Researcher: The target is a Mov34/MPN/PAD-1 family protein.

Target sequence: MVISAAVRGAIAAHARAELPNEACGLLLLEGDVAVEYVPAENASPSPFYFELRLDPVVWAEIGDRDVEQAVVHSHVSSAPRPSRTDVERIGLWRDQPYLVYSVRLDELAAWQIGDTGVVSIPLTRDTHNV

Starting minibinder: MSKAVRDFAEIFVEKVSEYKRKFKNGELTVRQAQLKVLLLLYYAEQLLDESTDPGDRRIVQDIFDYLKKLRAKVDALA

Structure prediction before any mutation:
């Protein structure tokens, strides 16, 4: 998966703006390339999991595009790795790549969560634009 | 019925009709159809998590169950 500094920066900025809460959103993909970050509301009543909420109009607009979606959420302090709770709550997001950003570490990682467990997806920063 | 559930039901009817027409006409691949149905499932799941009214929940649950069946039909074409 390839991600530009601008798209990664949008994730990081959103995650810092939501402190002390976890941020979440959708990463839109064209093939292996992350092309846009869509910030979402985290409606979770708990500091231990996230609950992604988007405006109905935003859901419809994404559906009109030929893109795949990946969930992104942030950890305030812990490593950029899905927790047990994250894996247990994945639901329909299992079909797509899963990203975690660690605010404390300033690190973004991508994962595939499947029947055989949690596997790292190589994440390459696009250095051409800086 | 809440405004949110009514708006979703209208989006659901419009989008499913559009996706079926485009798929029949060769304007969508199987993969594109899969992704569009999956996005509607994500939205229905969001509304189930948000809705507390039993009538609203029933409407959204019925749509969600329909979309799961539609996904299975599309997946079978892959």
């Amino acid at each position: 998966m390839v991600i530009s500094a601008a798209v990664r920066g949008a994730i990081a900025a959103h995650a810092r703006a939501e402190l002390p809460n976890e941020a979440c959103g959708l990463l839109l993909l064209e093939g292996d390339v992350a092309v846009e970050y869509v910030p979402a509301e985290n409606a979770s009543p708990s500091p231990f999991y996230f609950e992604l909420r988007l405006d109905p109009v935003v859901w419809a607009e994404i559906g009109d595009r030929d893109v795949e979606q990946a969930v992104v959420h942030s950890h305030v302090s812990s490593a950029p790795r899905p927790s047990r709770t994250d894996v247990e709550r994945i639901g329909l997001w299992r079909d797509q790549p899963y990203l975690v950003y660690s605010v404390r570490l300033d690190e973004l990682a991508a994962w595939q969560i499947g029947d055989t467990g949690v596997v790292s997806i190589p994440l390459t920063r696009d250095t051409h634009n800086v | 019925m809440s405004k949110a559930v009514r708006d979703f039901a209208e989006i659901f009817v419009e989008k499913v009709s559009e996706y079926k027409r485009k798929f029949k006409n060769g304007e969508l691949t199987v993969r594109q159809a899969q992704l569009k149905v999956l996005l509607l499932l994500y939205y229905a799941e969001q509304l189930l998590d948000e809705s507390t009214d039993p009538g609203d929940r029933r409407i959204v649950q019925d749509i969600f169950d329909y979309l799961k069946k539609l996904r299975a039909k599309v997946d079978a074409l892959a």

Modeller: All complexes here are modelled, so structures and binding outcomes are predictions, not measurements.

Researcher: The first candidate changes the binder's E to Y at position 50 and F to M at position 64. What happens?

Modeller: Predicted affinity falls, so the starting design remains the template. E50 packs against target R53 and forms a salt bridge with it, while F64 only grazes target L92. The candidate cannot be placed reliably. Losing the charge pair may matter, but neither substitution is isolated.

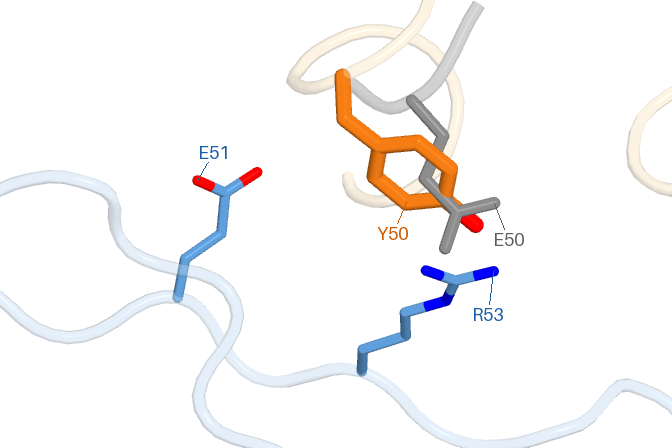
E to Y at position 50, with the old side chain gray, the new one orange, and target E51 and R53 blue. The close-ups each come from a single predicted structure, whose polar contacts are dashed; the text goes by what most predictions agree on, which may be fewer bonds.

Researcher: What about R to E at position 71?

Modeller: Predicted affinity holds level, and the template stays. R71, on the third helix, forms a salt bridge with target D95, whereas glutamate finds no lasting partner. That bridge appears dispensable.

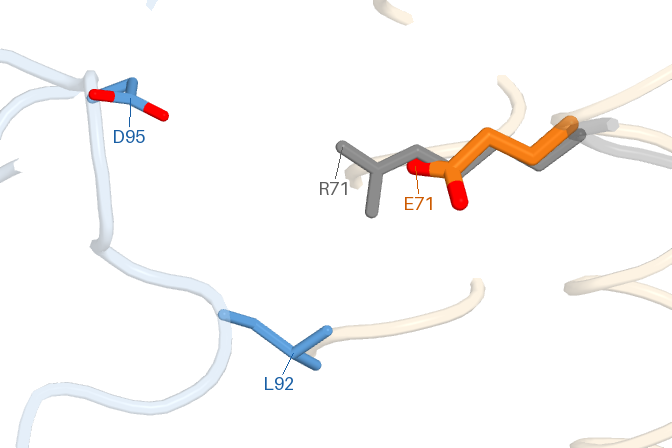
R to E at position 71, near target L92 and D95.

Researcher: And Q to D at position 46, with D to P at position 49?

Modeller: A large predicted loss, so neither is kept. Q46 rests against target R53 and W59, hydrogen-bonding to W59 and the L54 backbone; D49 sits near the like-charged target E51. The new contacts are uncertain. Aspartate may be too short for glutamine's bonds, and proline may disrupt the second helix.

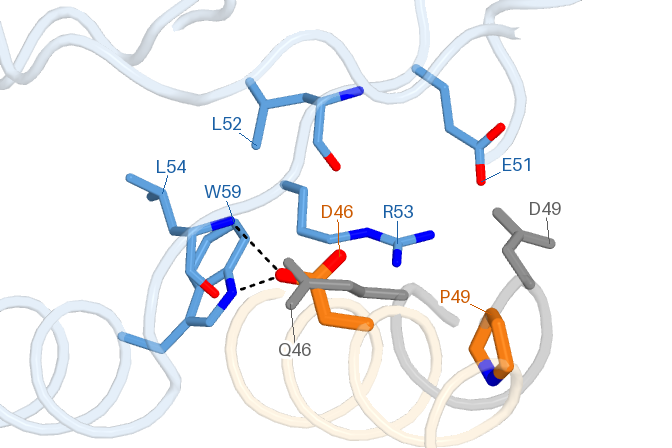
Q to D at position 46 and D to P at position 49, with target E51, R53, L54 and W59.

Researcher: What does K to L at position 36 do?

Modeller: It is expected to reduce affinity sharply and is dropped. K36 hydrogen-bonds to the target's G63 backbone and pairs with its D66. No dependable binding arrangement emerges for leucine, which can make neither interaction, suggesting that lysine's charged tip matters.

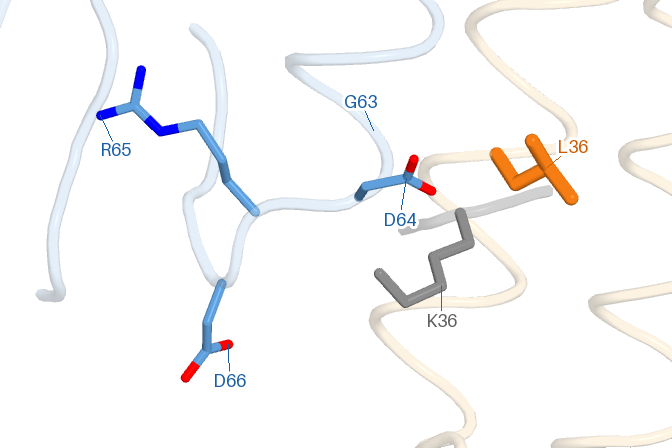
K to L at position 36, beside target G63 and D66.

Researcher: How about K to V at position 36, plus L to F at position 38?

Modeller: Predicted affinity falls steeply, leaving the template unchanged. Valine also removes the charged tip, while phenylalanine enlarges a residue lying against target Q96. Losing lysine could suffice, but the complex is too uncertain to show what phenylalanine does.

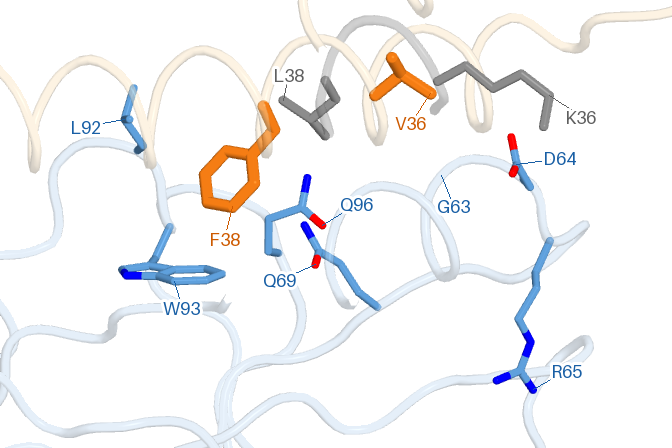
K to V at position 36 and L to F at position 38, with target G63, L92, W93 and Q96.

Researcher: Next, L to V at position 39 and D to R at position 49?

Modeller: This candidate is predicted to bind much more tightly and becomes the template. V39 keeps leucine's contacts with target W59 and G63 but loses I62. R49 removes a negative charge near target E51 and hydrogen-bonds to the target's L52 backbone. Relieved repulsion is plausible, though either substitution could contribute.

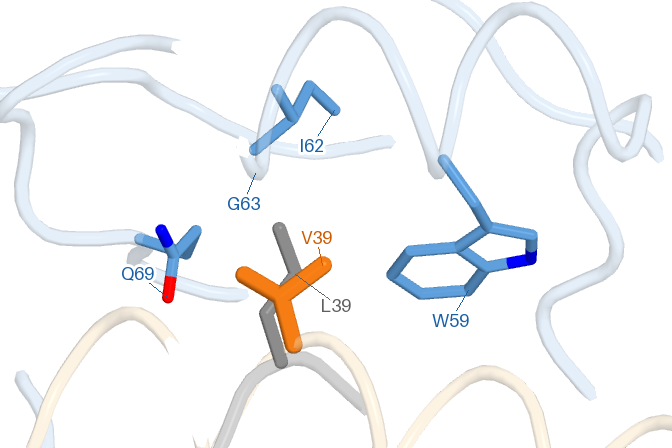
L to V at position 39, with target W59, I62 and G63.

Researcher: Then V to I at position 39, with F to L at position 64?

Modeller: Little change is predicted, and neither is adopted. Isoleucine adds contacts with target I62 and Q69, L64 loses the faint touch on target L92, and binder R49 loses its hydrogen bond. These changes may cancel, or each may matter little.

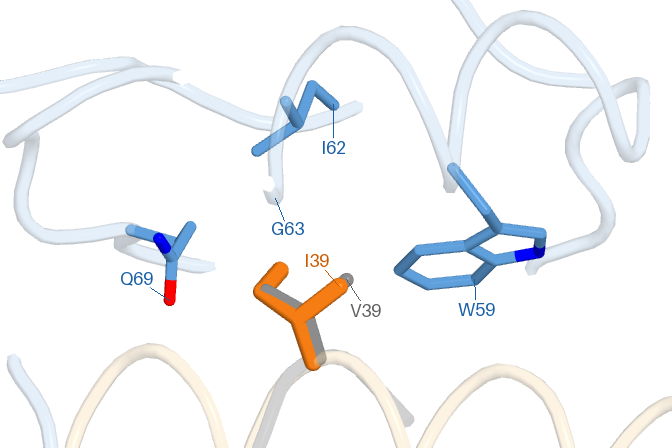
V to I at position 39, among target W59, I62, G63 and Q69.

Researcher: What follows from Y to L at position 42?

Modeller: Predicted affinity rises, and L42 joins the template. Both residues nestle against target W59, L92 and W93, but binder L38 now also reaches L92. Leucine may let the helix settle better on this hydrophobic patch.

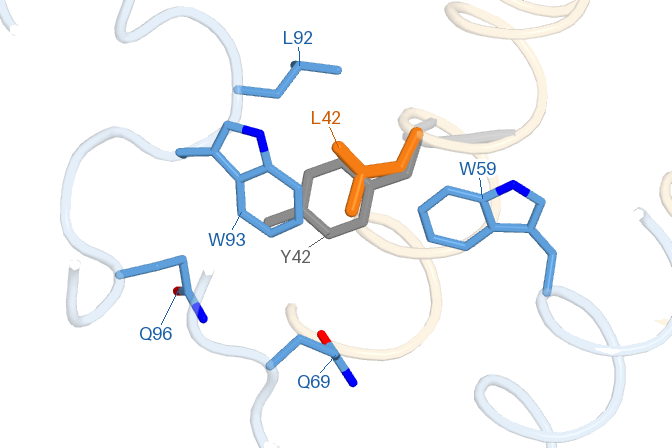
Y to L at position 42, with target W59, L92 and W93.

Researcher: And L to P at position 35?

Modeller: A predicted gain, which is carried forward. Leucine touches target E68; proline also touches V67 and makes a backbone hydrogen bond to Q69. Binder V39 gains contact with target Q69, and F64 and R71 with target L92, while binder Y19 and R31 lose hydrogen bonds. Proline often strains helices, but early in this one it may favor a closer fit.

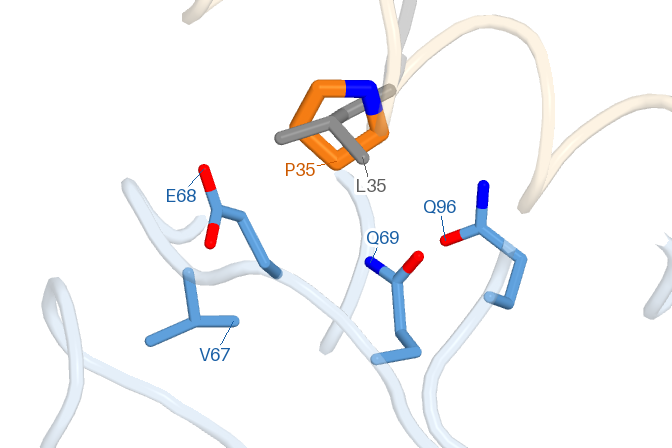
L to P at position 35, beside target V67, E68 and Q69.

Researcher: What about I to L at position 11, with Y to M at position 43?

Modeller: The pair is expected to enhance affinity, and both enter the template. L11, on the first helix, brushes target A60, where isoleucine has no stable contact. M43 covers target P56 and W59 as tyrosine does, and binder Q46 stops packing against W59. These contacts do not explain the gain.

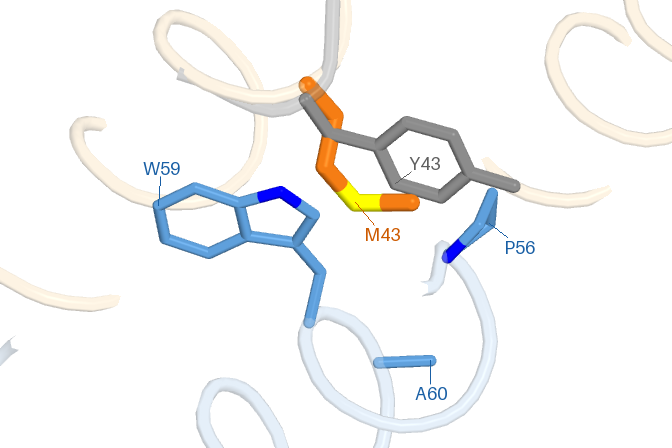
Y to M at position 43, with target P56, W59 and A60.

Researcher: How does R to F at position 31 fare?

Modeller: Predicted affinity is essentially unchanged, so R31 stays. Phenylalanine gives up the salt bridge to target E68 without a lasting contact of its own. Binder K36 gains a bridge to target D66, which may compensate.

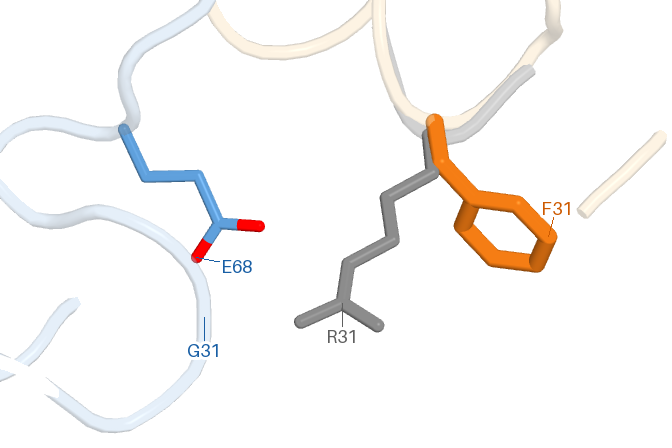
R to F at position 31, near target G31 and E68.

Researcher: And R to H at position 31, together with Q to Y at position 46?

Modeller: That candidate is predicted to bind far more weakly and is set aside. H31 replaces the salt bridge to target E68 with a hydrogen bond. Y46 touches and hydrogen-bonds to target R53 but loses glutamine's bonds to L54 and W59. Since position 31 tolerates phenylalanine, tyrosine is the likelier cause, though it is not isolated.

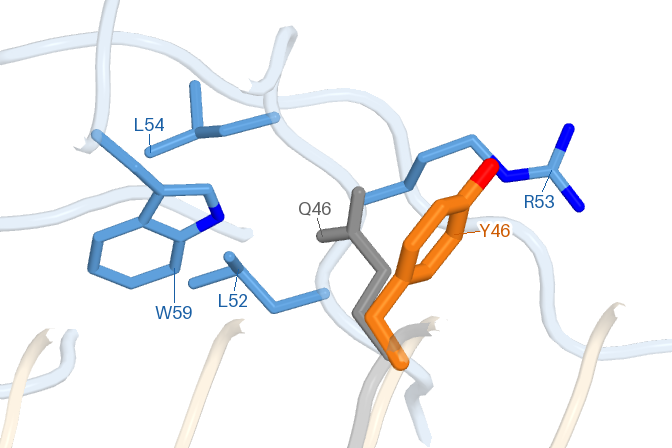
Q to Y at position 46, with target R53, L54 and W59.

Researcher: What does L to F at position 42 give?

Modeller: No appreciable predicted change, so leucine remains. Phenylalanine meets the same target W59, L92 and W93, while binder P35 and R71 lose their hydrogen bonds. A ring seems to fit, so tyrosine's drawback may be its hydroxyl, although the template has since changed.

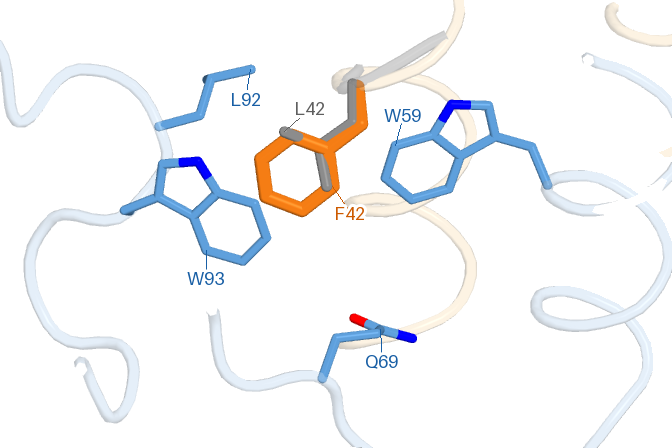
L to F at position 42, among target W59, L92 and W93.

Researcher: And Q to R at position 32?

Modeller: Expected affinity stays similar, and Q32 is retained. Glutamine's packing and hydrogen bond with target D66 give way to a salt bridge. Either polar partner seems adequate.

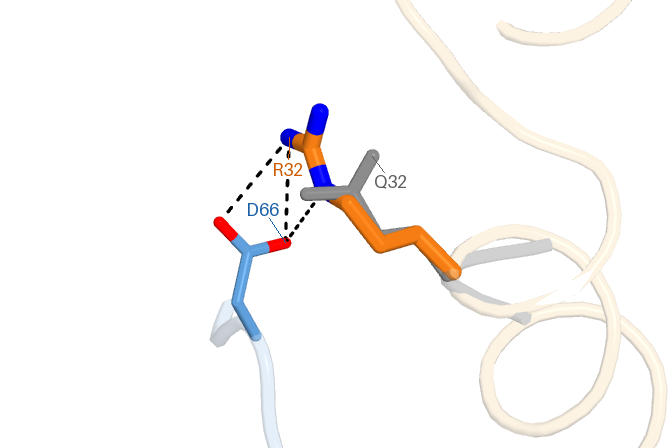
Q to R at position 32, beside target D66.

Researcher: How about P to A at position 35, with V to N at position 39?

Modeller: Predicted binding is comparable, and the template stands. A35 loses target V67 but keeps E68 and the backbone bond to Q69, so that bond does not require proline. N39 still touches target G63 and trades packing on W59 for hydrogen bonds to its backbone and to Q69. These may offset lost packing, including binder M43's on target P56.

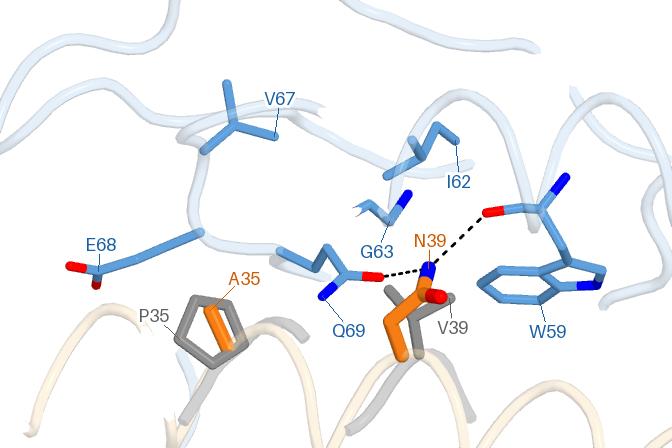
P to A at position 35 and V to N at position 39, with target W59, G63, V67, E68 and Q69.

Researcher: What happens with L to N at position 42?

Modeller: Predicted affinity hardly moves, and L42 stays. Asparagine keeps target W59 and W93 but loses L92, while binder L38 gains contact with W93. The position apparently need not be hydrophobic.

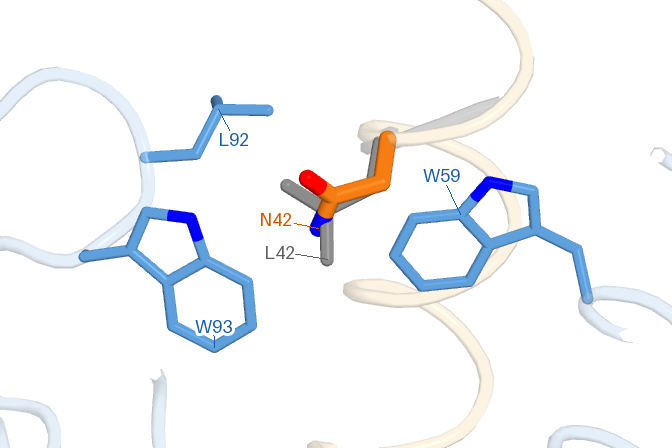
L to N at position 42, near target W59, L92 and W93.

Researcher: And Q to L at position 46?

Modeller: Predicted affinity decreases, so glutamine is kept. Leucine touches target P56 but forfeits the packing on R53 and the hydrogen bonds to L54 and W59. This single substitution suggests that glutamine's amide matters, consistent with the aspartate and tyrosine candidates.

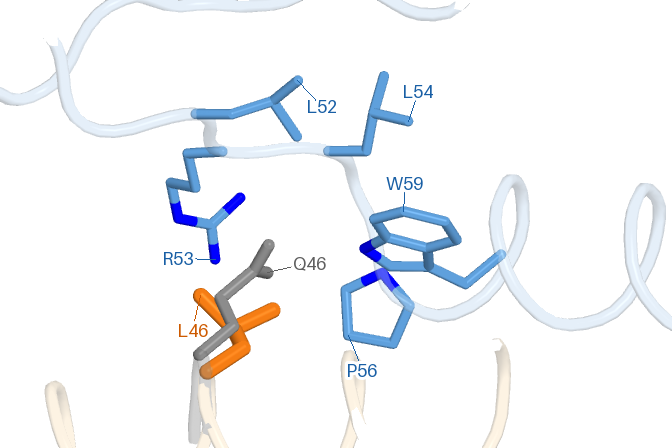
Q to L at position 46, with target R53, L54, P56 and W59.

Researcher: Which design ranks highest overall?

Modeller: The template carrying L11, P35, V39, L42, M43 and R49, which is predicted to bind much more tightly than the start, with a confidently modelled interface.

Its sequence: MSKAVRDFAELFVEKVSEYKRKFKNGELTVRQAQPKVLVLLLMAEQLLRESTDPGDRRIVQDIFDYLKKLRAKVDALA

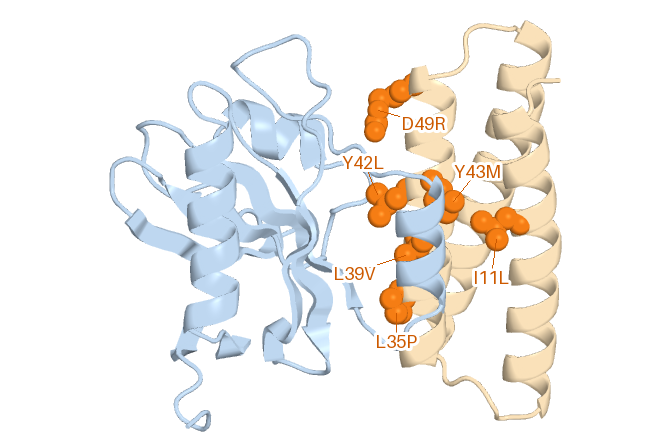
The final complex, with the target pale blue, the binder pale orange, and side chains that differ from the start as orange spheres.

Researcher: What does this target want from a binder?

Modeller: The predictions favor an interface carried by the binder's second helix, with two polar anchors: lysine at 36 for the target's G63 and R65 backbone, and glutamine at 46 for its L54 backbone and W59.

They favor a compact residue at 35, proline or perhaps alanine, by target E68 and Q69. Around target W59, position 42 accepts leucine, phenylalanine or asparagine. Valine, isoleucine or asparagine at 39, methionine at 43, arginine at 49 and glutamate at 50 are supported only by paired substitutions. Positions 31, 32 and 71 tolerate the single replacements tried.

The predictions argue against aliphatic residues at 36, tyrosine at 42 and replacing glutamine at 46, and more tentatively against a negative charge at 49, beside target E51.